Variants of a minibinder against Halomonas heme oxygenase

Target, heme oxygenase from Halomonas: MSPPTPPLARQLRDATRDAHRALDRHPALQCLLAPTLTREAYGASLLALYPAHAELENRILREIARLGLRLRVPRRLPRLIDDLGSLGLTPRTLASQAATSSASPAILAGELYVLEGSRLGGQMIGGRLRRTLGSGAPHTFFCLEMAPEEWPRRLLELEALCPPGERGAAVAGARAAFDRFREQLDRRFPG

Starting binder: MTLKEILDAFLAEVKGSPPSEFEKISDKYQEMVVDKFAAGKFSFEQLIELYMVFTKAKRANEAQ

Here is the predicted structure of the unmutated complex.
């Protein structure tokens, strides 16, 4: 039996349901699930994912360090870069974001919810890719597993990070992260 | 089939099979669920539940 979902995680889930559904239906992600997935469409999807993912992961790791938090967030960006390199693709170097806003712990909790939720959802994509692409293309970005106890533990960590009076900020952070993914996929994925 | 029905069938088939058959069985049920998700039949929360069950089963199989 899974423990009950903590209050913050319930609020984040409910407040982002529509944005999450819209992202899940985006052609860049839907193509990854298609049995007819081509190497070209796969590479286009990874390139489209790269800007938003890199920004979110780098921002979260920087803010964890700045705030002195004891949160362990596995890095997937090196895997994404490696997968792109194996496809002969080079993502554009992103501009520095050191001068962007200082995220509160509440905003960080919302952003981390999205990043780690994407790791969880990505594993299903990884399973499909192994069967459709096999040895035809490397797919390590989607294959960083999350142990069964990790997601519930993460949700408790988010609860502890966000004061109850600041859950609105956490929701805003999560929504902004989903919107950034959708914006970049819209801009960069040809389909 | 509901997600619960699929997961119950998955666990029953794994239990009734040698450990060497695990990956084949897991792939079969994962494909079924991914197809339904791509068709809009399952929510993301339902995929989380699926992942937790498959990962737990994978670890139990490896411990044998």
């Amino acid at each position: 039996m899974s423990p009950p979902t903590p209050p913050l995680a319930r609020q984040l889930r409910d407040a982002t349901r529509d944005a999450h559904r819209a992202l899940d239906r985006h052609p860049a992600l839907q193509c990854l699930l298609a049995p007819t997935l081509t190497r070209e469409a796969y590479g286009a999807s990874l390139l489209a994912l790269y800007p938003a993912h890199a920004e979110l992961e780098n921002r979260i790791l920087r803010e964890i360090a700045r705030l002195g938090l004891r949160l362990r967030v596995p890095r997937r960006l090196p895997r994404l870069i490696d997968d792109l390199g194996s496809l002969g693709l080079t993502p554009r170097t992103l501009a520095s974001q050191a001068a962007t806003s200082s995220a509160s712990p509440a905003i960080l909790a919302g952003e981390l919810y999205v990043l780690e939720g994407s790791r969880l959802g990505g594993q299903m994509i990884g399973g499909r890719l192994r069967r459709t692409l096999g040895s035809g293309a490397p797919h390590t970005f989607f294959c960083l597993e999350m142990a069964p106890e990790e997601w519930p533990r993460r949700l408790l960590e988010l609860e502890a990070l966000c004061p109850p009076g600041e859950r609105g900020a956490a929701v805003a952070g999560a929504r902004a992260a989903f919107d950034r993914f959708r914006e970049q996929l819209d801009r960069r994925f040809p389909g | 089939m509901t997600l619960k029905e699929i997961l119950d069938a998955f666990l029953a088939e794994v239990k009734g099979s040698p450990p060497s058959e695990f990956e084949k069985i897991s792939d079969k049920y994962q494909e079924m669920v991914v197809d339904k998700f791509a068709a809009g039949k399952f929510s993301f929360e339902q995929l989380i539940e699926l992942y937790m069950v498959f990962t737990k089963a994978k670890r139990a199989n490896e411990a044998q």

All structures and effects on binding described here are computed, and none is measured experimentally.

The starting binder is the first reference. Its p.Glu31Asp variant shortens a helix 2 glutamate that forms salt bridges with target Arg128 and Arg131. The change is predicted to be beneficial, and the variant becomes the reference. Asp31 keeps both bridges and adds a backbone hydrogen bond to Arg128, so the shorter acid may seat this helix better in the starting context.

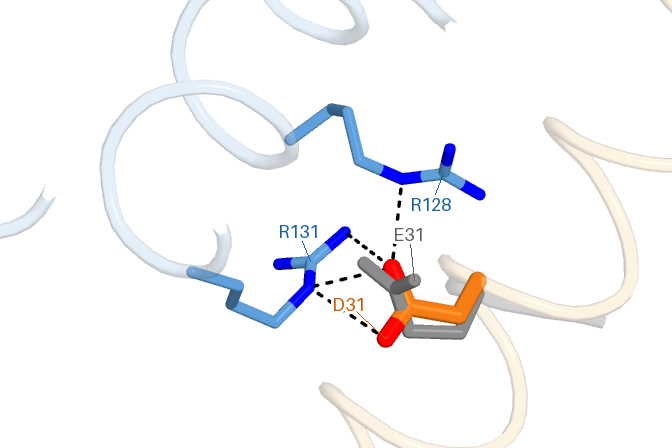
Binder p.Glu31Asp beside target Arg128 and Arg131, with the old side chain gray, the new one orange and target residues blue. Dashes in these pictures mark polar contacts in a single prediction; the text goes by what most predictions agree on, which may be fewer bonds.

In binder helix 3, p.Ile48Met replaces a branched side chain that rests against target Leu120. Predicted binding is essentially unchanged, and the reference stands. The flexible methionine reaches target Gly121 as well as Leu120, an extra contact that apparently adds little here.

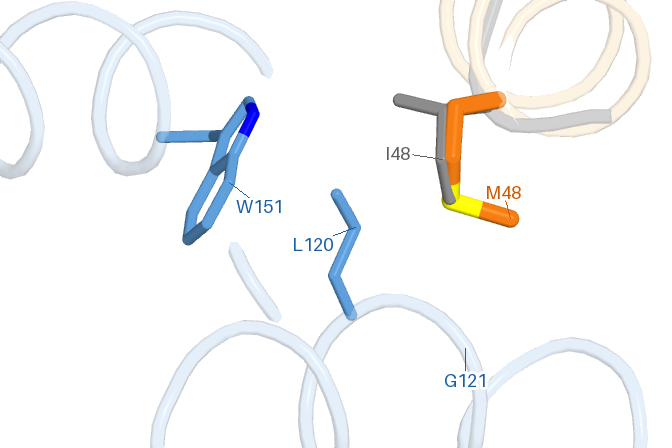
Binder p.Ile48Met with target Leu120, Gly121 and Trp151.

The variant p.Phe44Gly + p.Tyr51Ala removes two aromatic rings from helix 3, where Phe44 touches target His20 and Gly121, and Tyr51 touches target Gln123 and Met124. Predicted binding is greatly improved, and both changes enter the reference. The Gly44 backbone hydrogen-bonds to target Asp24, while Ala51 lies against target Leu120 and Met124. Elsewhere, binder Glu45 gains packing and a hydrogen bond with target His20, binder Ile48 reaches target Gly117, and binder Arg59 loses a salt bridge to target Glu149. Removing bulk plausibly lets helix 3 settle closer to the target's helices, although neither change can be credited alone.

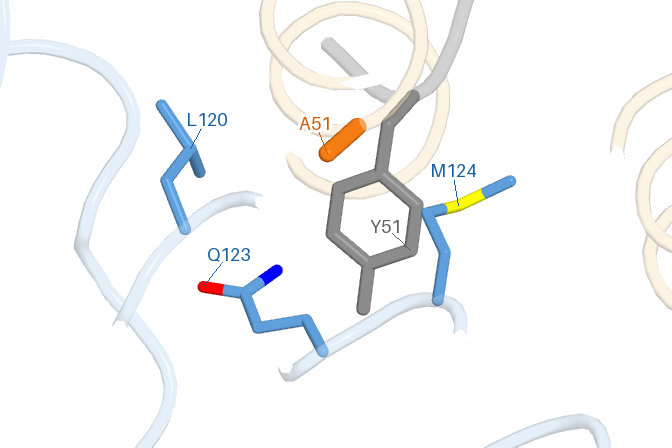
Binder p.Tyr51Ala with target Leu120, Gln123 and Met124.

On this background, p.Ile48Met replaces an isoleucine that now contacts target Gly117, Leu120 and Trp151. It is predicted to improve binding and is carried forward. Met48 has the same partners, so the contacts alone do not explain the gain. Its unbranched chain may fit this nonpolar patch better once the neighboring binder rings are gone.

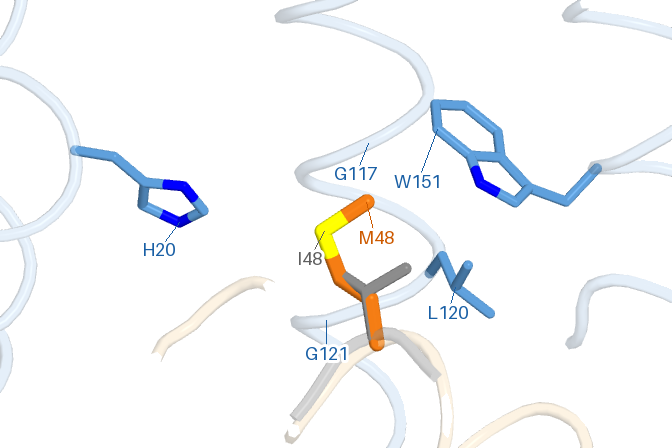
Binder p.Ile48Met among target His20, Gly117, Leu120, Gly121 and Trp151.

The change p.Ala51Glu puts a longer, charged side chain where the binder's alanine meets target Leu120 and Met124. It is predicted to impair binding, so Ala51 stays. Glu51 retains both contacts and hydrogen-bonds to target Gln123, but that bond may not repay the cost of crowding a carboxylate against nonpolar residues.

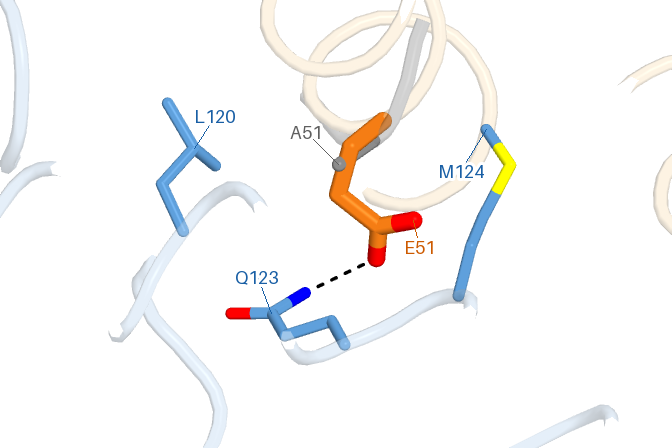
Binder p.Ala51Glu with target Leu120, Gln123 and Met124.

In p.Glu45Lys + p.Ala51Ile, the binder exchanges a glutamate that touches target Arg13 and hydrogen-bonds to target His20, together with the alanine beside target Leu120 and Met124. The pair is predicted to be strongly deleterious and is discarded. Lys45 loses His20 and brings a positive charge close to Arg13, while Ile51 additionally contacts target Gly121 and Gln123. Binder Met52 and Thr55 lose contact with target Leu120 and Glu145, respectively. Charge repulsion and crowding are both plausible causes, and their shares cannot be separated.

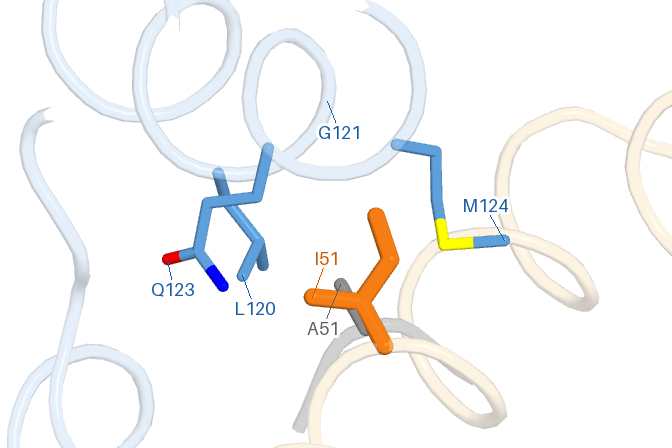
Binder p.Ala51Ile with target Leu120, Gly121, Gln123 and Met124.

Binder Met52, replaced in p.Met52Arg, lies against target Leu120 and Trp151. The change is predicted to be neutral and is not kept. Arg52 preserves those contacts, touches target Pro152, and hydrogen-bonds to target Ser2 and the backbone of target Pro148. Its aliphatic stem probably stands in for methionine, while the new bonds may only offset the cost of shedding water.

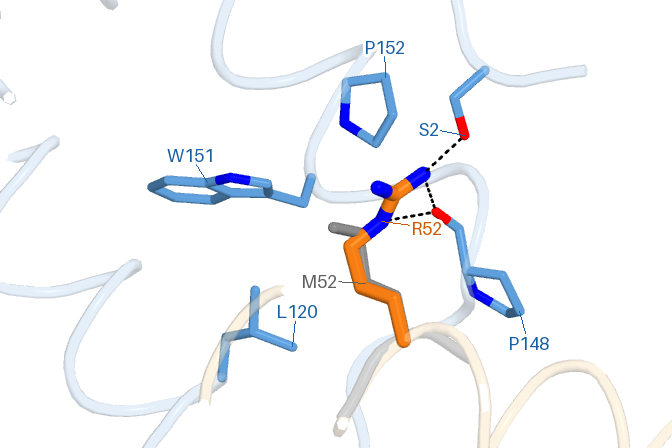
Binder p.Met52Arg with target Ser2, Leu120, Pro148, Trp151 and Pro152.

The variant p.Arg59Tyr alters a binder arginine that pairs with target Glu145 and leans on Ala147 and Pro148 in the same target loop. Predicted binding stays about level, leaving the reference as it is. Tyr59 keeps the packing without the salt bridge, which suggests that the bridge is dispensable.

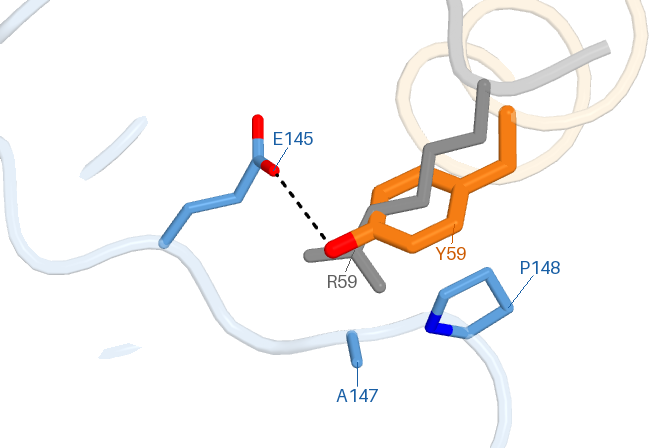
Binder p.Arg59Tyr with target Glu145, Ala147 and Pro148.

In binder helix 2, p.Glu21Asp shortens a residue with no persistent target contact. The predicted effect is neutral, and Glu21 is retained. Asp21 likewise finds no partner, as expected for a position outside the interface.

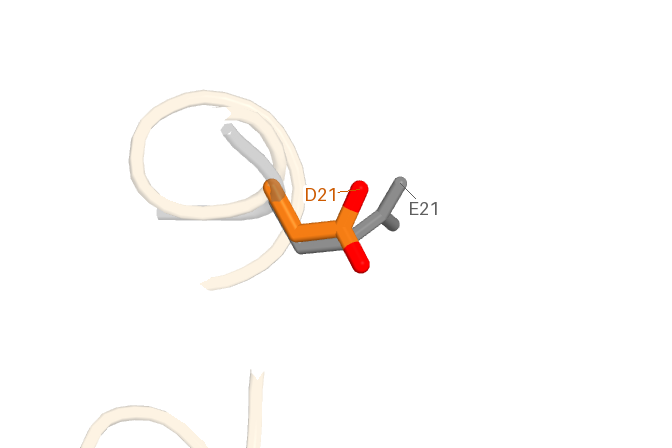
Binder p.Glu21Asp, with no target residue near enough to draw.

The reversion p.Asp31Glu lengthens the binder aspartate that bridges target Arg128 and Arg131 and has a backbone hydrogen bond to Arg128. Predicted binding is effectively unchanged, so Asp31 remains. Glu31 keeps both salt bridges but lacks the hydrogen bond. The earlier advantage of aspartate thus seems to depend on context, perhaps fading once helix 3 is remodeled.

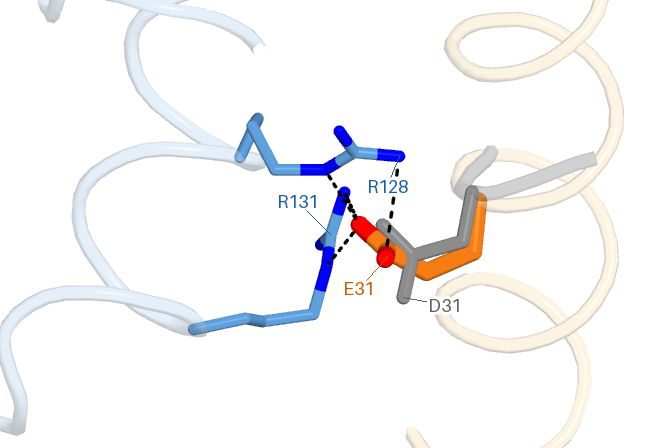
Binder p.Asp31Glu with target Arg128 and Arg131.

The variant p.Asp31Glu + p.Val34Leu combines that reversion with enlargement of a binder valine touching target Leu33, Met124 and Arg128. Together they are predicted to be neutral, and neither is adopted. Here Glu31 maintains the backbone hydrogen bond along with the bridges. Leu34 keeps Met124 and Arg128 but loses Leu33, so its added size appears to bring no better packing.

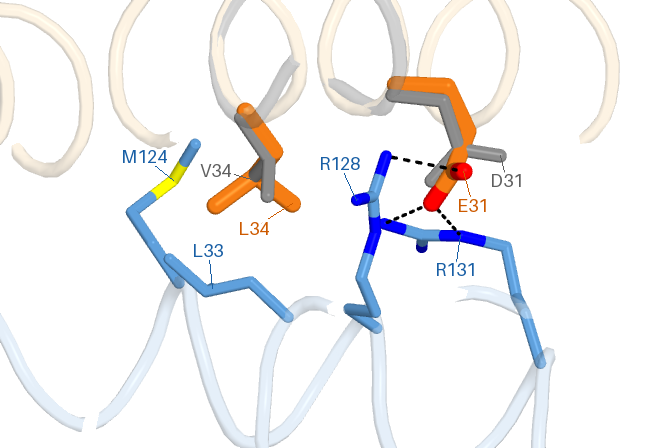
Binder p.Asp31Glu + p.Val34Leu with target Leu33, Met124, Arg128 and Arg131.

With p.Phe37Tyr + p.Lys58Leu, a hydroxyl is added to a binder ring contacting target Asp24 and Leu33, and a lysine paired with target Glu145 becomes nonpolar. Predicted binding is reduced, and the reference is retained. Tyr37 keeps its contacts and hydrogen-bonds to Asp24, and binder Ala38 and Gly44 make backbone hydrogen bonds to target Gln30 and Asp24, respectively. However, Leu58 has no stable partner, and binder Thr55 also loses contact with Glu145. The cost could come from partly burying the hydroxyl or from loosening the hold on the target loop, as neither change is tested alone.

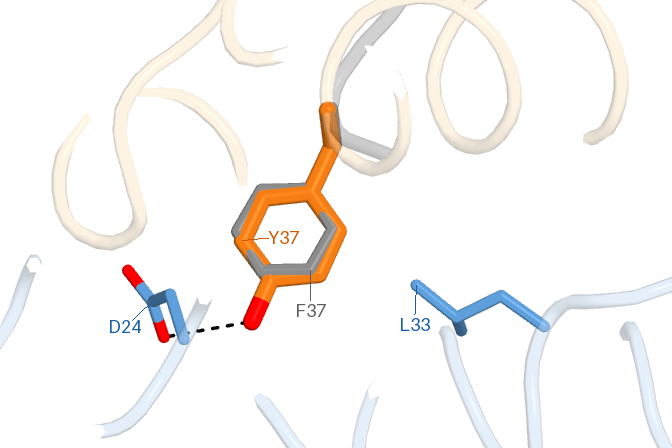
Binder p.Phe37Tyr with target Asp24 and Leu33.

The change p.Glu45Asp shortens the binder acid that contacts target Arg13 and His20. It is predicted to leave binding much the same and is not carried forward. Asp45 touches only Arg13, which suggests that the hydrogen bond to His20 is not essential.

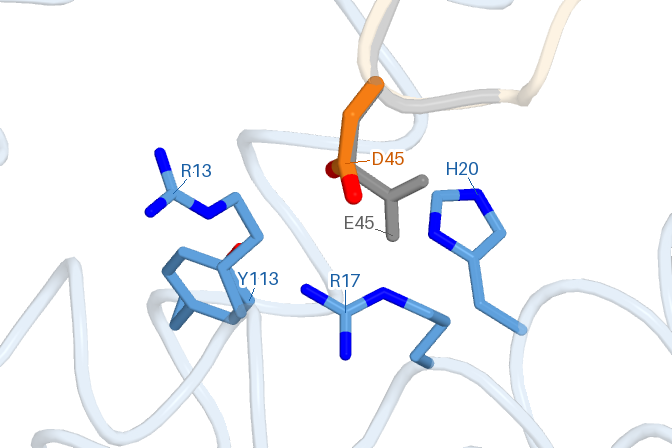
Binder p.Glu45Asp with target Arg13, Arg17, His20 and Tyr113.

In p.Arg59Leu, an aliphatic residue replaces the binder arginine next to target Glu145, Ala147 and Pro148. This is predicted to be neutral, and Arg59 stays. Leu59 contacts Pro148 alone, so this position probably needs neither charge nor extensive packing.

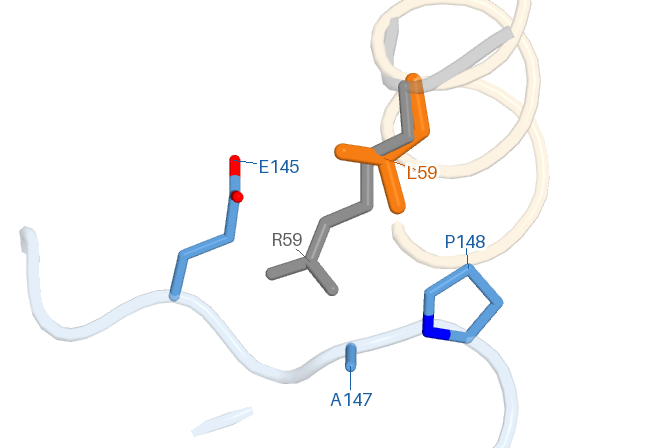
Binder p.Arg59Leu with target Glu145, Ala147 and Pro148.

The variant p.Glu45Asp + p.Arg59Tyr alters both ends of the helix 3 contact surface, facing target Arg13 and His20 at one end and the Glu145 loop at the other. Predicted binding is about unchanged, and the reference holds. Asp45 again loses His20, Tyr59 trades the salt bridge for a hydrogen bond to Glu145, and the binder Gly44 backbone bonds to target Asp24. The two changes appear as tolerable together as apart.

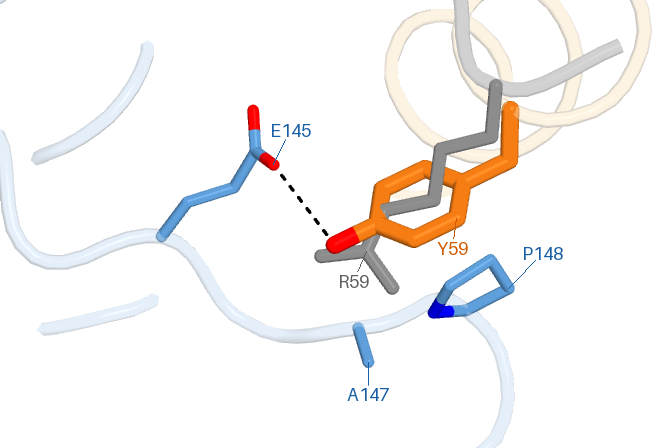
Binder p.Arg59Tyr beside target Glu145, Ala147 and Pro148.

The change p.Lys58His replaces the binder lysine that forms a salt bridge with target Glu145. It is predicted to be neutral and is not retained. His58 makes no lasting target contact, and binder Glu23 loses its bridge to target Arg130. Both bridges therefore seem expendable, so loss of the lysine's bridge alone is unlikely to explain the result for p.Phe37Tyr + p.Lys58Leu.

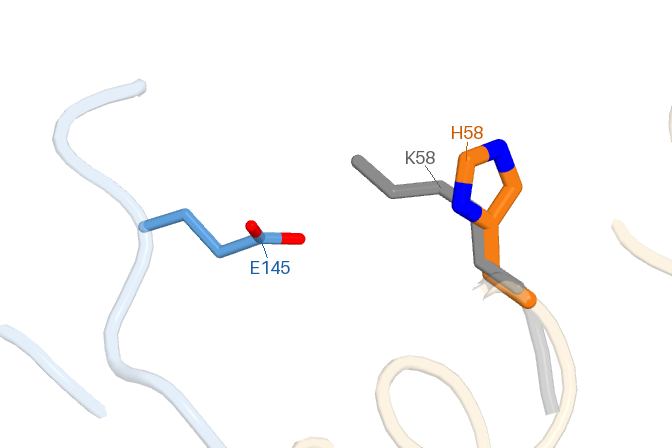
Binder p.Lys58His with target Glu145.

The best design overall is p.Glu31Asp + p.Phe44Gly + p.Ile48Met + p.Tyr51Ala. Its interface is modeled with confidence, and its predicted binding is far better than that of the starting binder.

Final binder: MTLKEILDAFLAEVKGSPPSEFEKISDKYQDMVVDKFAAGKFSGEQLMELAMVFTKAKRANEAQ

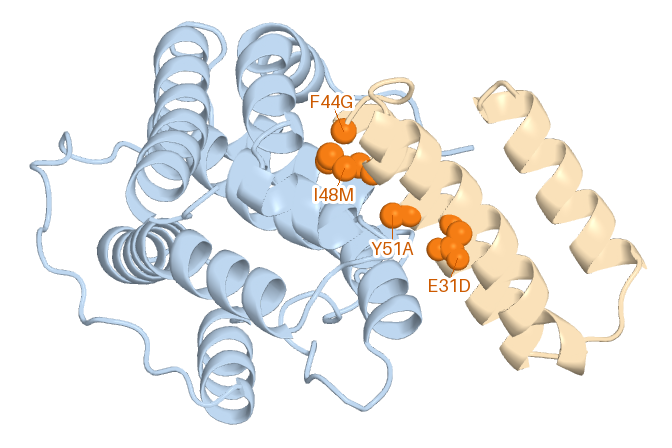
The final complex, with the target pale blue, the binder pale orange and side chains that differ from the start as orange spheres.

For this target, the predictions favor a binder presenting two helices, one rich in acids and the other closely fitted. On binder helix 2, Asp27, Asp31 and Asp35 engage the cluster of target Arg128, Arg130 and Arg131, with either acid serving at position 31 in the final context. Nonpolar binder Val34 and Phe37 cover target Leu33, and the valine also reaches target Met124. On helix 3, the favored arrangement pairs small residues, Gly44 and Ala51, with a flexible Met48 against target Gly117, Leu120 and Trp151. Binder position 45 suits either acid near target Arg13, position 52 accepts the long chain of methionine or arginine, and position 59 is permissive.

The predictions argue against larger or charged residues at binder position 51. Less certainly, because they appear only in paired changes, they also disfavor a positive charge at 45 and the combination of Tyr37 with Leu58. Added hydrogen bonds often bring no predicted gain, so steric fit along helix 3 appears to be the better guide.